Student: What makes this site a hard one chemically? The target is a response regulator from Pedobacter, possibly one domain of a longer protein, and the binder is a 64-residue minibinder.

Tutor: It is a mixed surface. Its helices offer leucine, methionine and small alanines, which call for close apolar packing, but glutamates sit among them. Beside the helices runs a loop with aspartate, lysine, proline and tyrosine. A binder has to bury grease without stranding charge. One caution: every structure and outcome we discuss is computed, and the verdicts come from predicted interface scores, not measured affinities.

Student: Here are the two chains we start from.

Target sequence: MKRIIIVEDDEAISEATTLALEMSGHEVVVTNEVDSLFQLIYKFGPDIILMDYSIGNANGRKLCEEIKLELKYDNIKILLFSAAVSDESEFRNPLFKYFDGFVPKPYDLEDLLSKIDGQYEVN

Starting binder, our first baseline: MKTKKELLKILEFFKKRVEKLKRKIDEKAKKKNENGGVLSLYRFIIAQLLKFIKEKKKKVKELQ

Student: The first edit is methionine in place of Phe14 in binder helix 1. Phe14 packs against target residues Leu19, Glu22 and Met23. What happens?

Tutor: This edit is predicted to weaken binding, so the baseline stays. The model no longer finds a placement it trusts, so no new contacts can be read. Methionine is apolar too, but it lacks the flat aromatic ring, which may be what this spot uses.

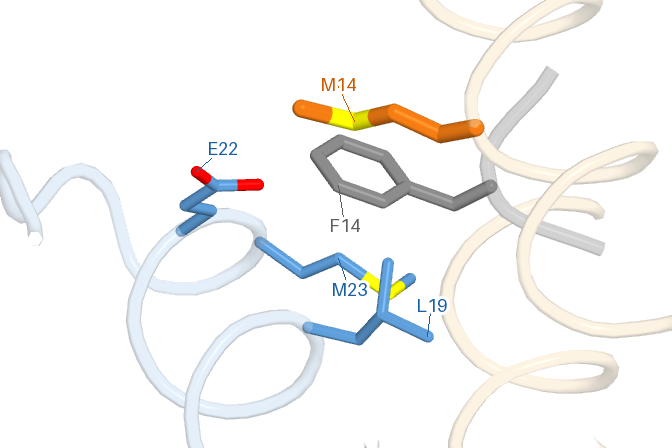
Methionine in place of binder Phe14, with the old side chain gray, the new one orange and target residues Leu19, Glu22 and Met23 blue. These views use one predicted model apiece and draw its polar contacts as dashes; the text follows the consensus of the predictions, so the two can differ.

Student: Next, tyrosine in place of Leu21, also in helix 1. The leucine rests on target Glu15 and Ala16.

Tutor: Binding is predicted to weaken sharply, and the baseline is unchanged. Again the computed pose is too uncertain to interpret. A plausible reason is size: tyrosine is much bulkier than leucine, and it brings a polar hydroxyl.

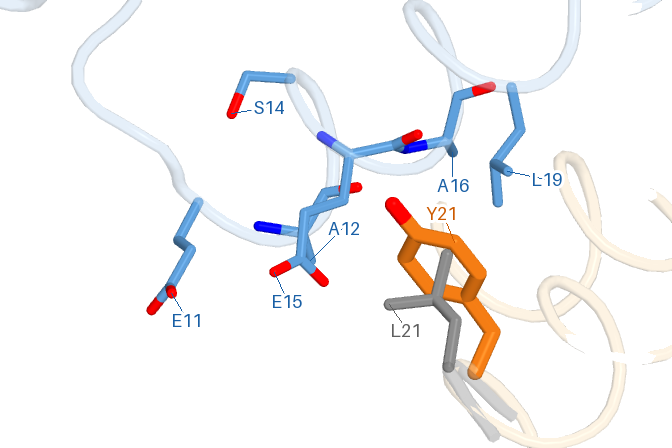
Tyrosine in place of binder Leu21, laid onto the earlier design's pose, with target residues Glu11, Ala12, Ser14, Glu15, Ala16 and Leu19.

Student: What about proline in place of Lys56 in helix 2? That lysine makes only slight contact with target Met23.

Tutor: Despite the small contact, this candidate is predicted to weaken binding by a large margin, and it is set aside. The model gives no reliable arrangement for it. The likely cause is the binder's own fold, since proline inside a helix disrupts its hydrogen bonding.

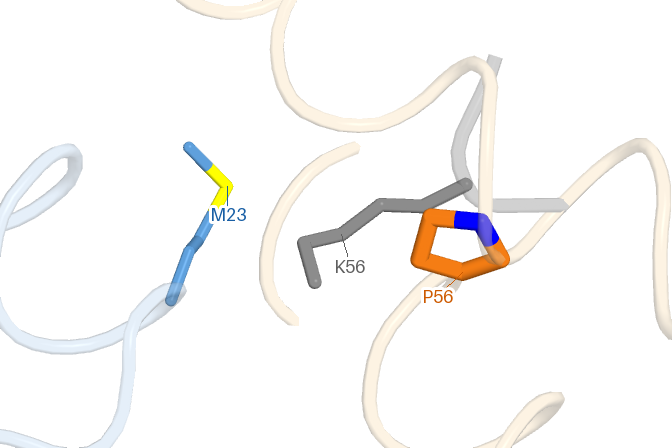
Proline in place of binder Lys56, laid onto the earlier design's pose, with target residue Met23.

Student: Back to Leu21, then, with its packing on target Glu15 and Ala16. This time the edit is methionine.

Tutor: That, too, is predicted to weaken binding greatly, so Leu21 remains. The pose is again unreliable. Methionine is apolar and not far from leucine in size, so bulk alone can't explain both failures here. Perhaps the compact, branched shape of leucine matters, but the contacts do not show it.

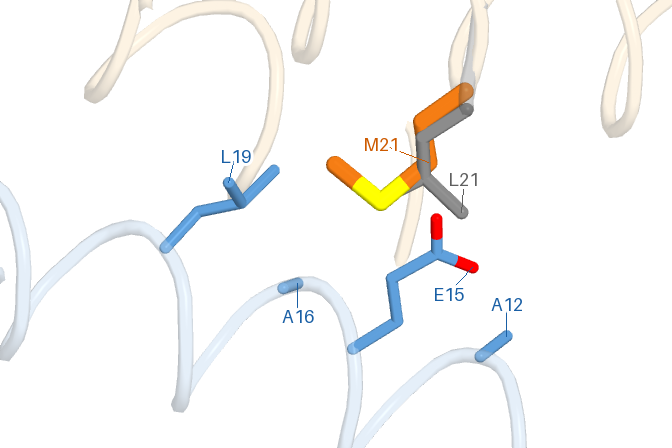
Methionine in place of binder Leu21, with target residues Ala12, Glu15, Ala16 and Leu19.

Student: Now proline in place of Leu41, near the start of helix 2. The leucine packs on target Ile13 and Pro106.

Tutor: Here the prediction barely moves: binding is expected to be about as strong as before, and the baseline keeps its leucine. Proline still packs on target Pro106 but loses Ile13. Compare Lys56: proline is generally better tolerated in the first turn of a helix than further along, which may be why this one does little harm.

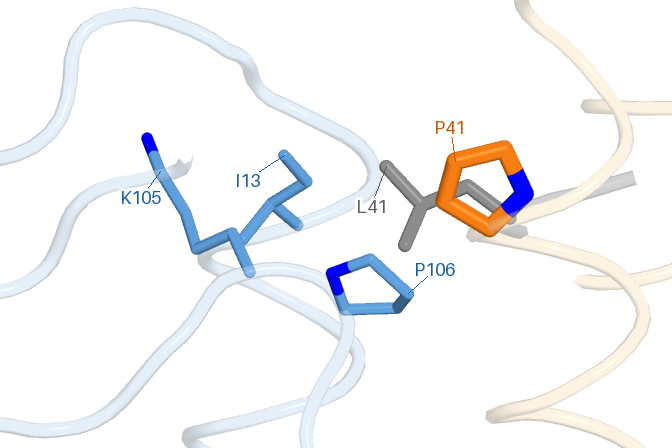
Proline in place of binder Leu41, with target residues Ile13, Lys105 and Pro106.

Student: Consider tryptophan in place of Arg17 in helix 1. The arginine packs on target Leu19 and forms a salt bridge with target Glu22.

Tutor: A large predicted weakening of binding follows, and the arginine stays. No trustworthy pose comes out. Tryptophan has no positive charge to answer Glu22, which is a likely part of the loss.

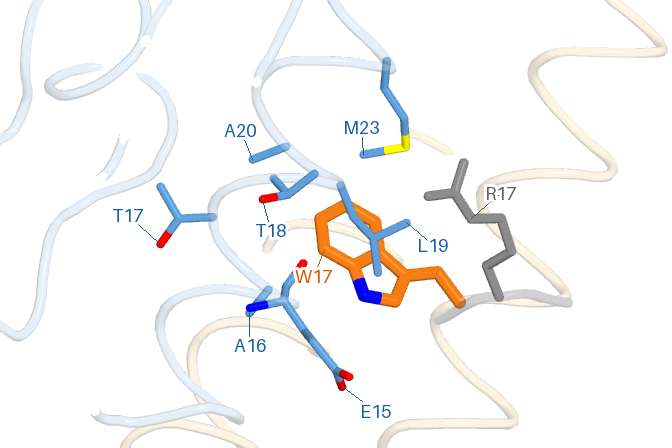
Tryptophan in place of binder Arg17, laid onto the earlier design's pose, with target residues Glu15, Ala16, Thr17, Thr18, Leu19, Ala20 and Met23.

Student: And methionine at the same place, giving up the same packing on Leu19 and the same salt bridge with Glu22?

Tutor: The model expects much weaker binding here as well, and the baseline does not change. Its pose is equally unsettled. Methionine is slimmer than tryptophan but just as uncharged, so the missing charge fits both results.

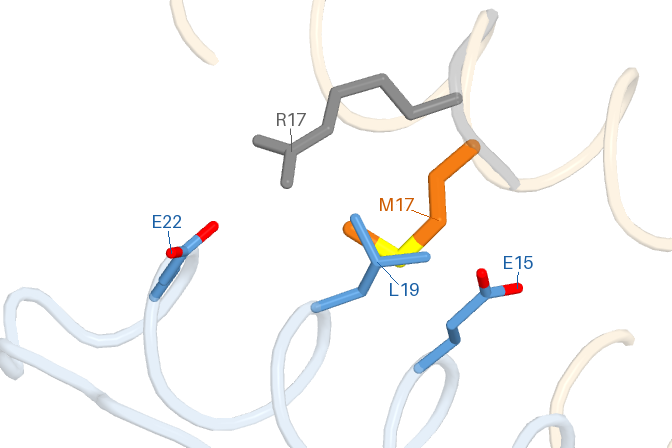
Methionine in place of binder Arg17, laid onto the earlier design's pose, with target residues Glu15, Leu19 and Glu22.

Student: Then tyrosine in place of Ile45 in helix 2, where the isoleucine packs on target Tyr107.

Tutor: This edit is predicted to strengthen binding by a wide margin, so the candidate becomes the new baseline. Tyr45 keeps Tyr107 and adds target Ile13, Ala16 and Pro106. Nearby, binder Leu49 picks up target Leu19 but gives up Leu109, and binder Leu41 lets go of Ile13. The probable reason is reach: a large aromatic side chain can cover more of this apolar patch than isoleucine.

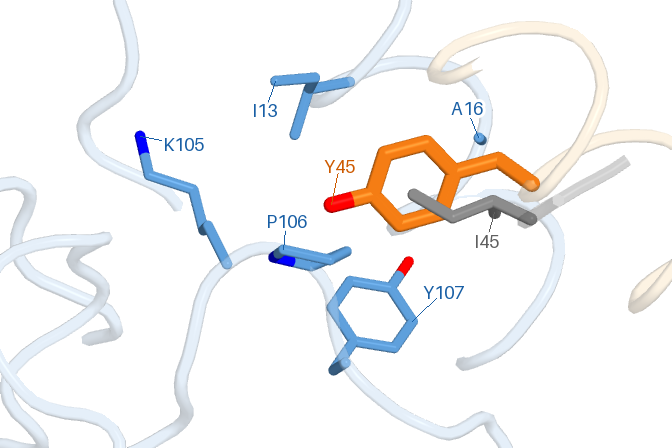
Tyrosine in place of binder Ile45, with target residues Ile13, Ala16, Lys105, Pro106 and Tyr107.

Student: On that new baseline, what does tyrosine do in place of Leu49? The leucine, in helix 2, now packs on target Ala16, Leu19 and Ala20.

Tutor: It is predicted to weaken binding severely, and Leu49 is retained. The model cannot place this candidate with confidence. Tyrosine is probably too large for a spot that leucine fills against small alanines.

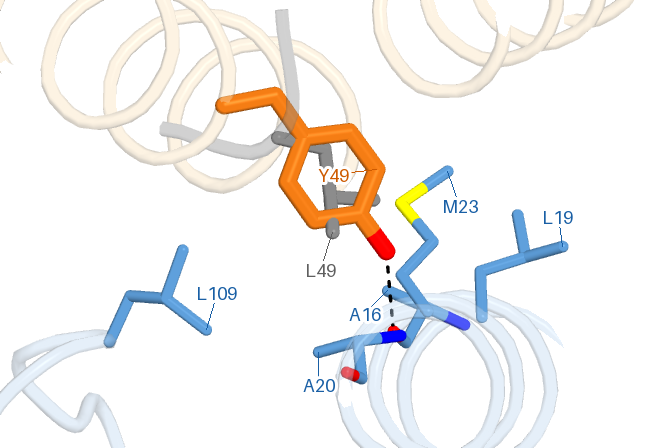
Tyrosine in place of binder Leu49, with target residues Ala16, Leu19, Ala20, Met23 and Leu109.

Student: Would phenylalanine in place of Leu49 differ? It faces the same Ala16, Leu19 and Ala20, but has no hydroxyl.

Tutor: Not by much: binding is again predicted to be far weaker, with no dependable pose, and the baseline holds. Since the hydroxyl is absent this time, the bulk of the ring is the likelier problem.

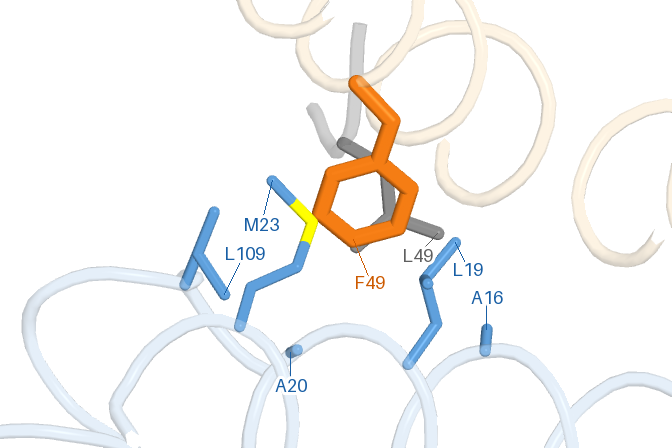
Phenylalanine in place of binder Leu49, with target residues Ala16, Leu19, Ala20, Met23 and Leu109.

Student: Position 41 returns, with glutamate in place of Leu41. In the current baseline that leucine packs only on target Pro106.

Tutor: The candidate is predicted to strengthen binding, a clear gain though not a huge one, and it becomes the baseline. Glu41 still packs on Pro106. The listed contacts therefore don't explain the gain. One possibility is charge, because Lys105 is next to Pro106 in the target chain, though no salt bridge is seen.

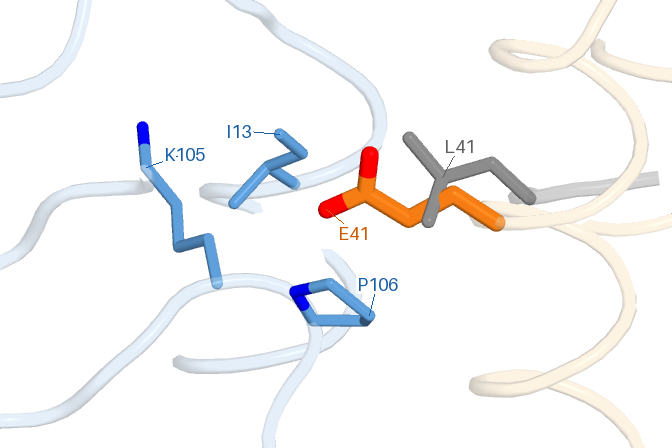
Glutamate in place of binder Leu41, with target residues Ile13, Lys105 and Pro106.

Student: Let me return to Phe14, which packs on target Leu19, Glu22 and Met23. The edit is tyrosine.

Tutor: Predicted binding is essentially unchanged, so the phenylalanine is kept. Tyr14 holds all three packing partners and adds a hydrogen bond to Glu22, yet the extra bond brings no visible benefit. With methionine worse and tyrosine level, an aromatic ring seems to be the feature that counts.

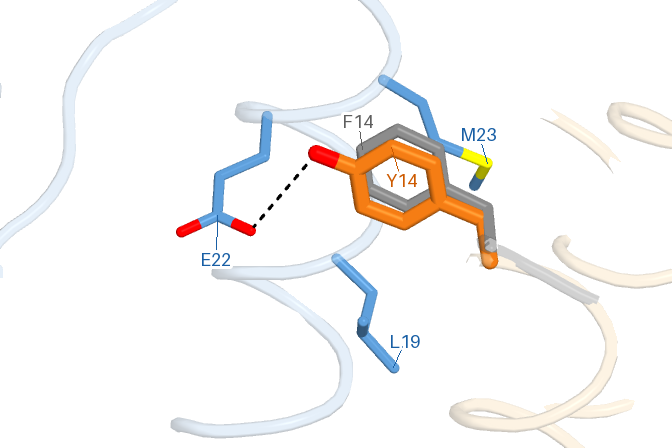
Tyrosine in place of binder Phe14, with target residues Leu19, Glu22 and Met23.

Student: This candidate carries two edits: valine in place of Ile25 in helix 1, and leucine back in place of Glu41. Ile25 packs on target Ala12, and Glu41 on target Pro106.

Tutor: Together they are predicted to weaken binding a great deal, and neither is carried forward. Val25 has no lasting contact with the target, while Leu41 packs on both Ile13 and Pro106. The earlier swap at 41 already favored glutamate, but by a smaller step than this drop. The shorter valine may account for some of the rest, though it was never tried alone.

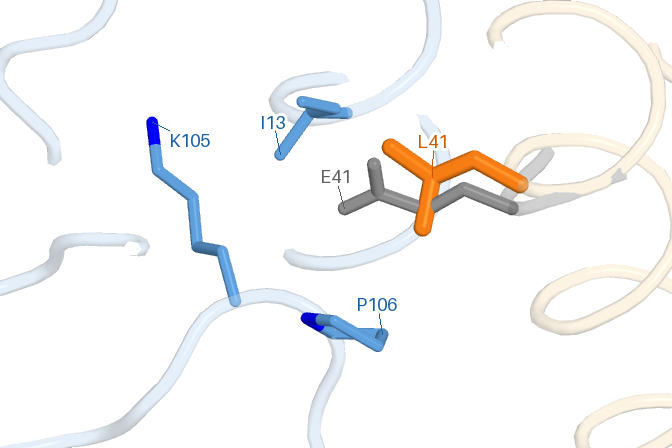
Leucine in place of binder Glu41, from the candidate that also has valine at position 25, with target residues Ile13, Lys105 and Pro106.

Student: What if arginine stands in place of Tyr45? In the baseline the tyrosine packs on target Ala16, Pro106 and Tyr107 and hydrogen-bonds to the backbone of Tyr107.

Tutor: Binding is predicted to become far weaker, and Tyr45 stays. There is no confident pose to inspect. Arginine is long enough to reach, but it is charged and not aromatic, a poor match for a largely apolar patch.

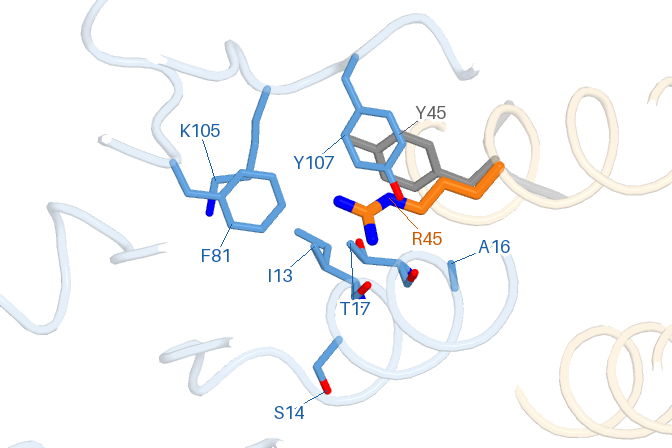
Arginine in place of binder Tyr45, laid onto the earlier design's pose, with target residues Ile13, Ser14, Ala16, Thr17, Phe81, Lys105 and Tyr107.

Student: Now methionine in place of Leu49, which still packs on target Ala16, Leu19 and Ala20.

Tutor: It is another edit predicted to weaken binding strongly, so the baseline is as it was. The placement is uncertain once more. Methionine has no ring, so ring bulk can't be the whole story at 49. Leucine's particular size and shape seem to suit the spot, as far as these predictions can tell.

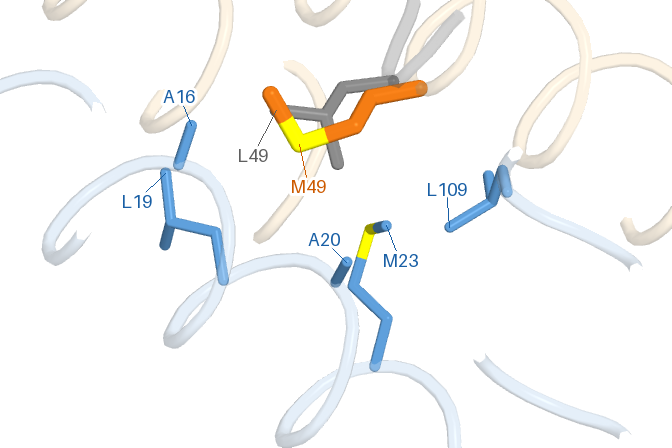
Methionine in place of binder Leu49, with target residues Ala16, Leu19, Ala20, Met23 and Leu109.

Student: Histidine in place of Tyr45 would at least keep an aromatic ring. The tyrosine's partners are again target Ala16, Pro106 and Tyr107, including that backbone hydrogen bond.

Tutor: Even so, the model foresees much weaker binding, and the tyrosine is kept. It offers no pose worth reading. Histidine's ring is smaller and more polar, so aromaticity alone appears insufficient; the size of tyrosine probably matters too.

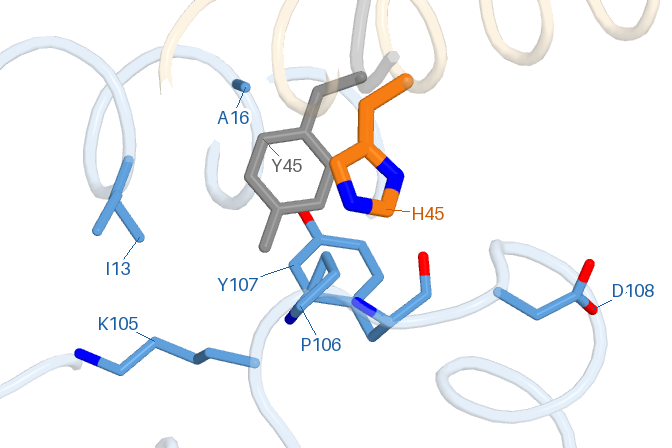
Histidine in place of binder Tyr45, with target residues Ile13, Ala16, Lys105, Pro106, Tyr107 and Asp108.

Student: Then lysine in place of Glu41, the residue packing on target Pro106.

Tutor: This reversal of charge is predicted to weaken binding markedly, and glutamate remains. Lys41 only grazes target Asp10 and Ile13, and the packing on Pro106 is gone. A positive charge near the target's Lys105 would plausibly be unwelcome, which agrees with glutamate doing better than leucine here.

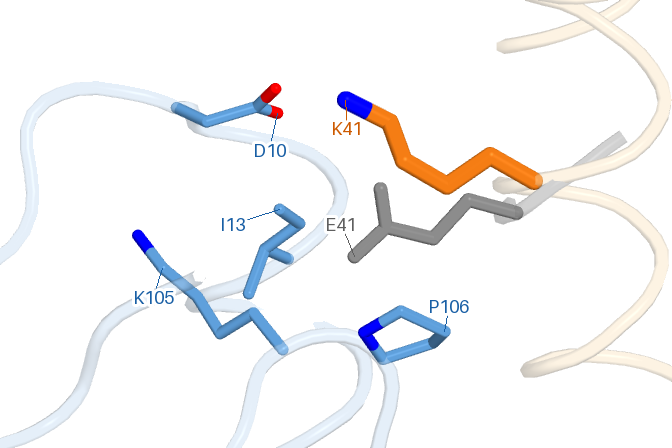
Lysine in place of binder Glu41, with target residues Asp10, Ile13, Lys105 and Pro106.

Student: Here is another pair, both in helix 2: lysine in place of Val38, and leucine in place of Phe44. Val38 has no steady contact with the target, and Phe44 packs on target Pro106.

Tutor: As a pair they are predicted to strengthen binding by a clear step, and both enter the new baseline. Lys38 forms a salt bridge with target Asp10, Leu44 touches Pro106 and Tyr107 only lightly, and Leu49 regains Leu109. The new pairing of opposite charges is an attractive explanation, but no candidate separates the two edits.

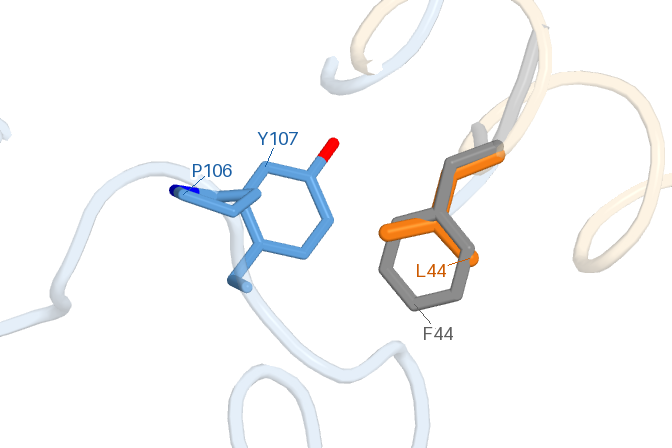
Leucine in place of binder Phe44, from the candidate that also has lysine at position 38, with target residues Pro106 and Tyr107.

Student: On this baseline, consider histidine in place of Arg17, which packs on target Leu19 and pairs with Glu22.

Tutor: Predicted binding falls steeply, and Arg17 stays. His17 packs on target Glu15 and Leu19, but the salt bridge with Glu22 is lost. Elsewhere Leu44 gains packing on Pro106, while Leu49 loses Leu109. Histidine is shorter than arginine and mostly uncharged near neutral pH, so the lost charge pairing again fits.

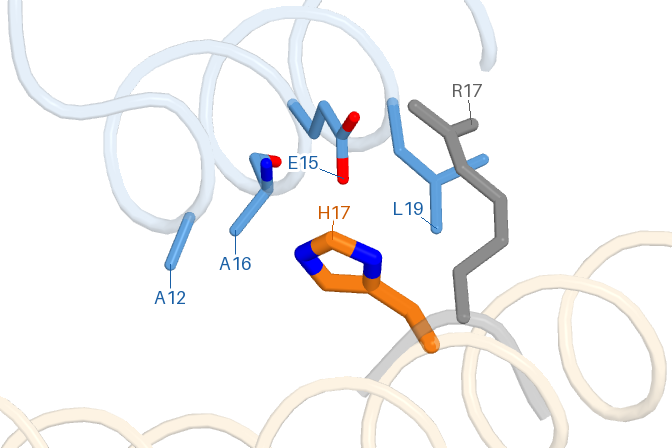
Histidine in place of binder Arg17, with the old binder laid onto the new pose and target residues Ala12, Glu15, Ala16 and Leu19.

Student: Which design stands at the end?

Tutor: The baseline that paired Lys38 with Leu44 is the overall best. It also carries Glu41 and Tyr45, and it is predicted to bind far more strongly than the start, with a confident modelled interface.

Final binder: MKTKKELLKILEFFKKRVEKLKRKIDEKAKKKNENGGKLSEYRLYIAQLLKFIKEKKKKVKELQ

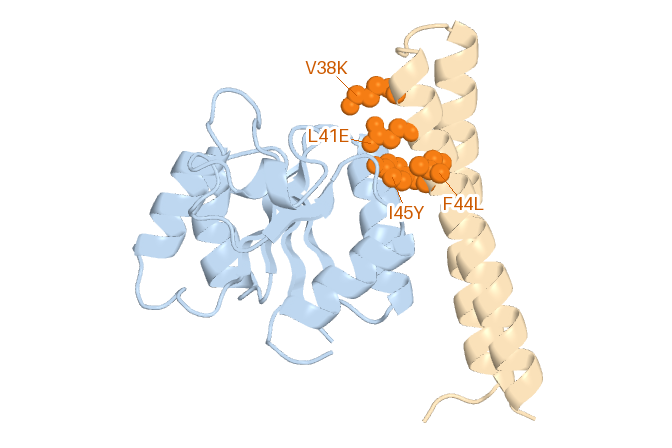
The whole final complex, with the target pale blue, the binder pale orange and the side chains that differ from the start shown as orange spheres.

Student: So what does this target want from a binder?

Tutor: On helix 1, the predictions favor an aromatic ring at 14, against target Leu19, Glu22 and Met23, and arginine at 17, where every uncharged or weakly charged replacement fared much worse. They favor leucine at 21, over Glu15 and Ala16. Isoleucine at 25 touches Ala12 and looks worth keeping, though valine was tried only alongside another edit.

On helix 2, tyrosine at 45 stands out: large, aromatic and mostly apolar, against Ala16, Pro106 and Tyr107. Leucine at 49 fits among Ala16, Leu19, Ala20 and Leu109, and no replacement tried there held up. At 41, glutamate is favored, leucine and proline are passable, and lysine is best avoided. Lysine at 38 can pair with Asp10, but its benefit is not separated from that of leucine at 44.

Several contacts were never tested by an edit. Tyr42 hydrogen-bonds to Asp10, Gln48 to the backbone of Tyr107 and Leu109, Lys24 pairs with Glu15, and Phe52 and Ile53 pack on Met23. Keeping them is the cautious choice.

As for what to avoid, the predictions speak against proline at 56, against trading Arg17's charge for grease, and against assuming that one apolar side chain can replace another. One open concern remains: binder Glu55 lies close to target Glu110, a pairing of like charges that no edit addressed.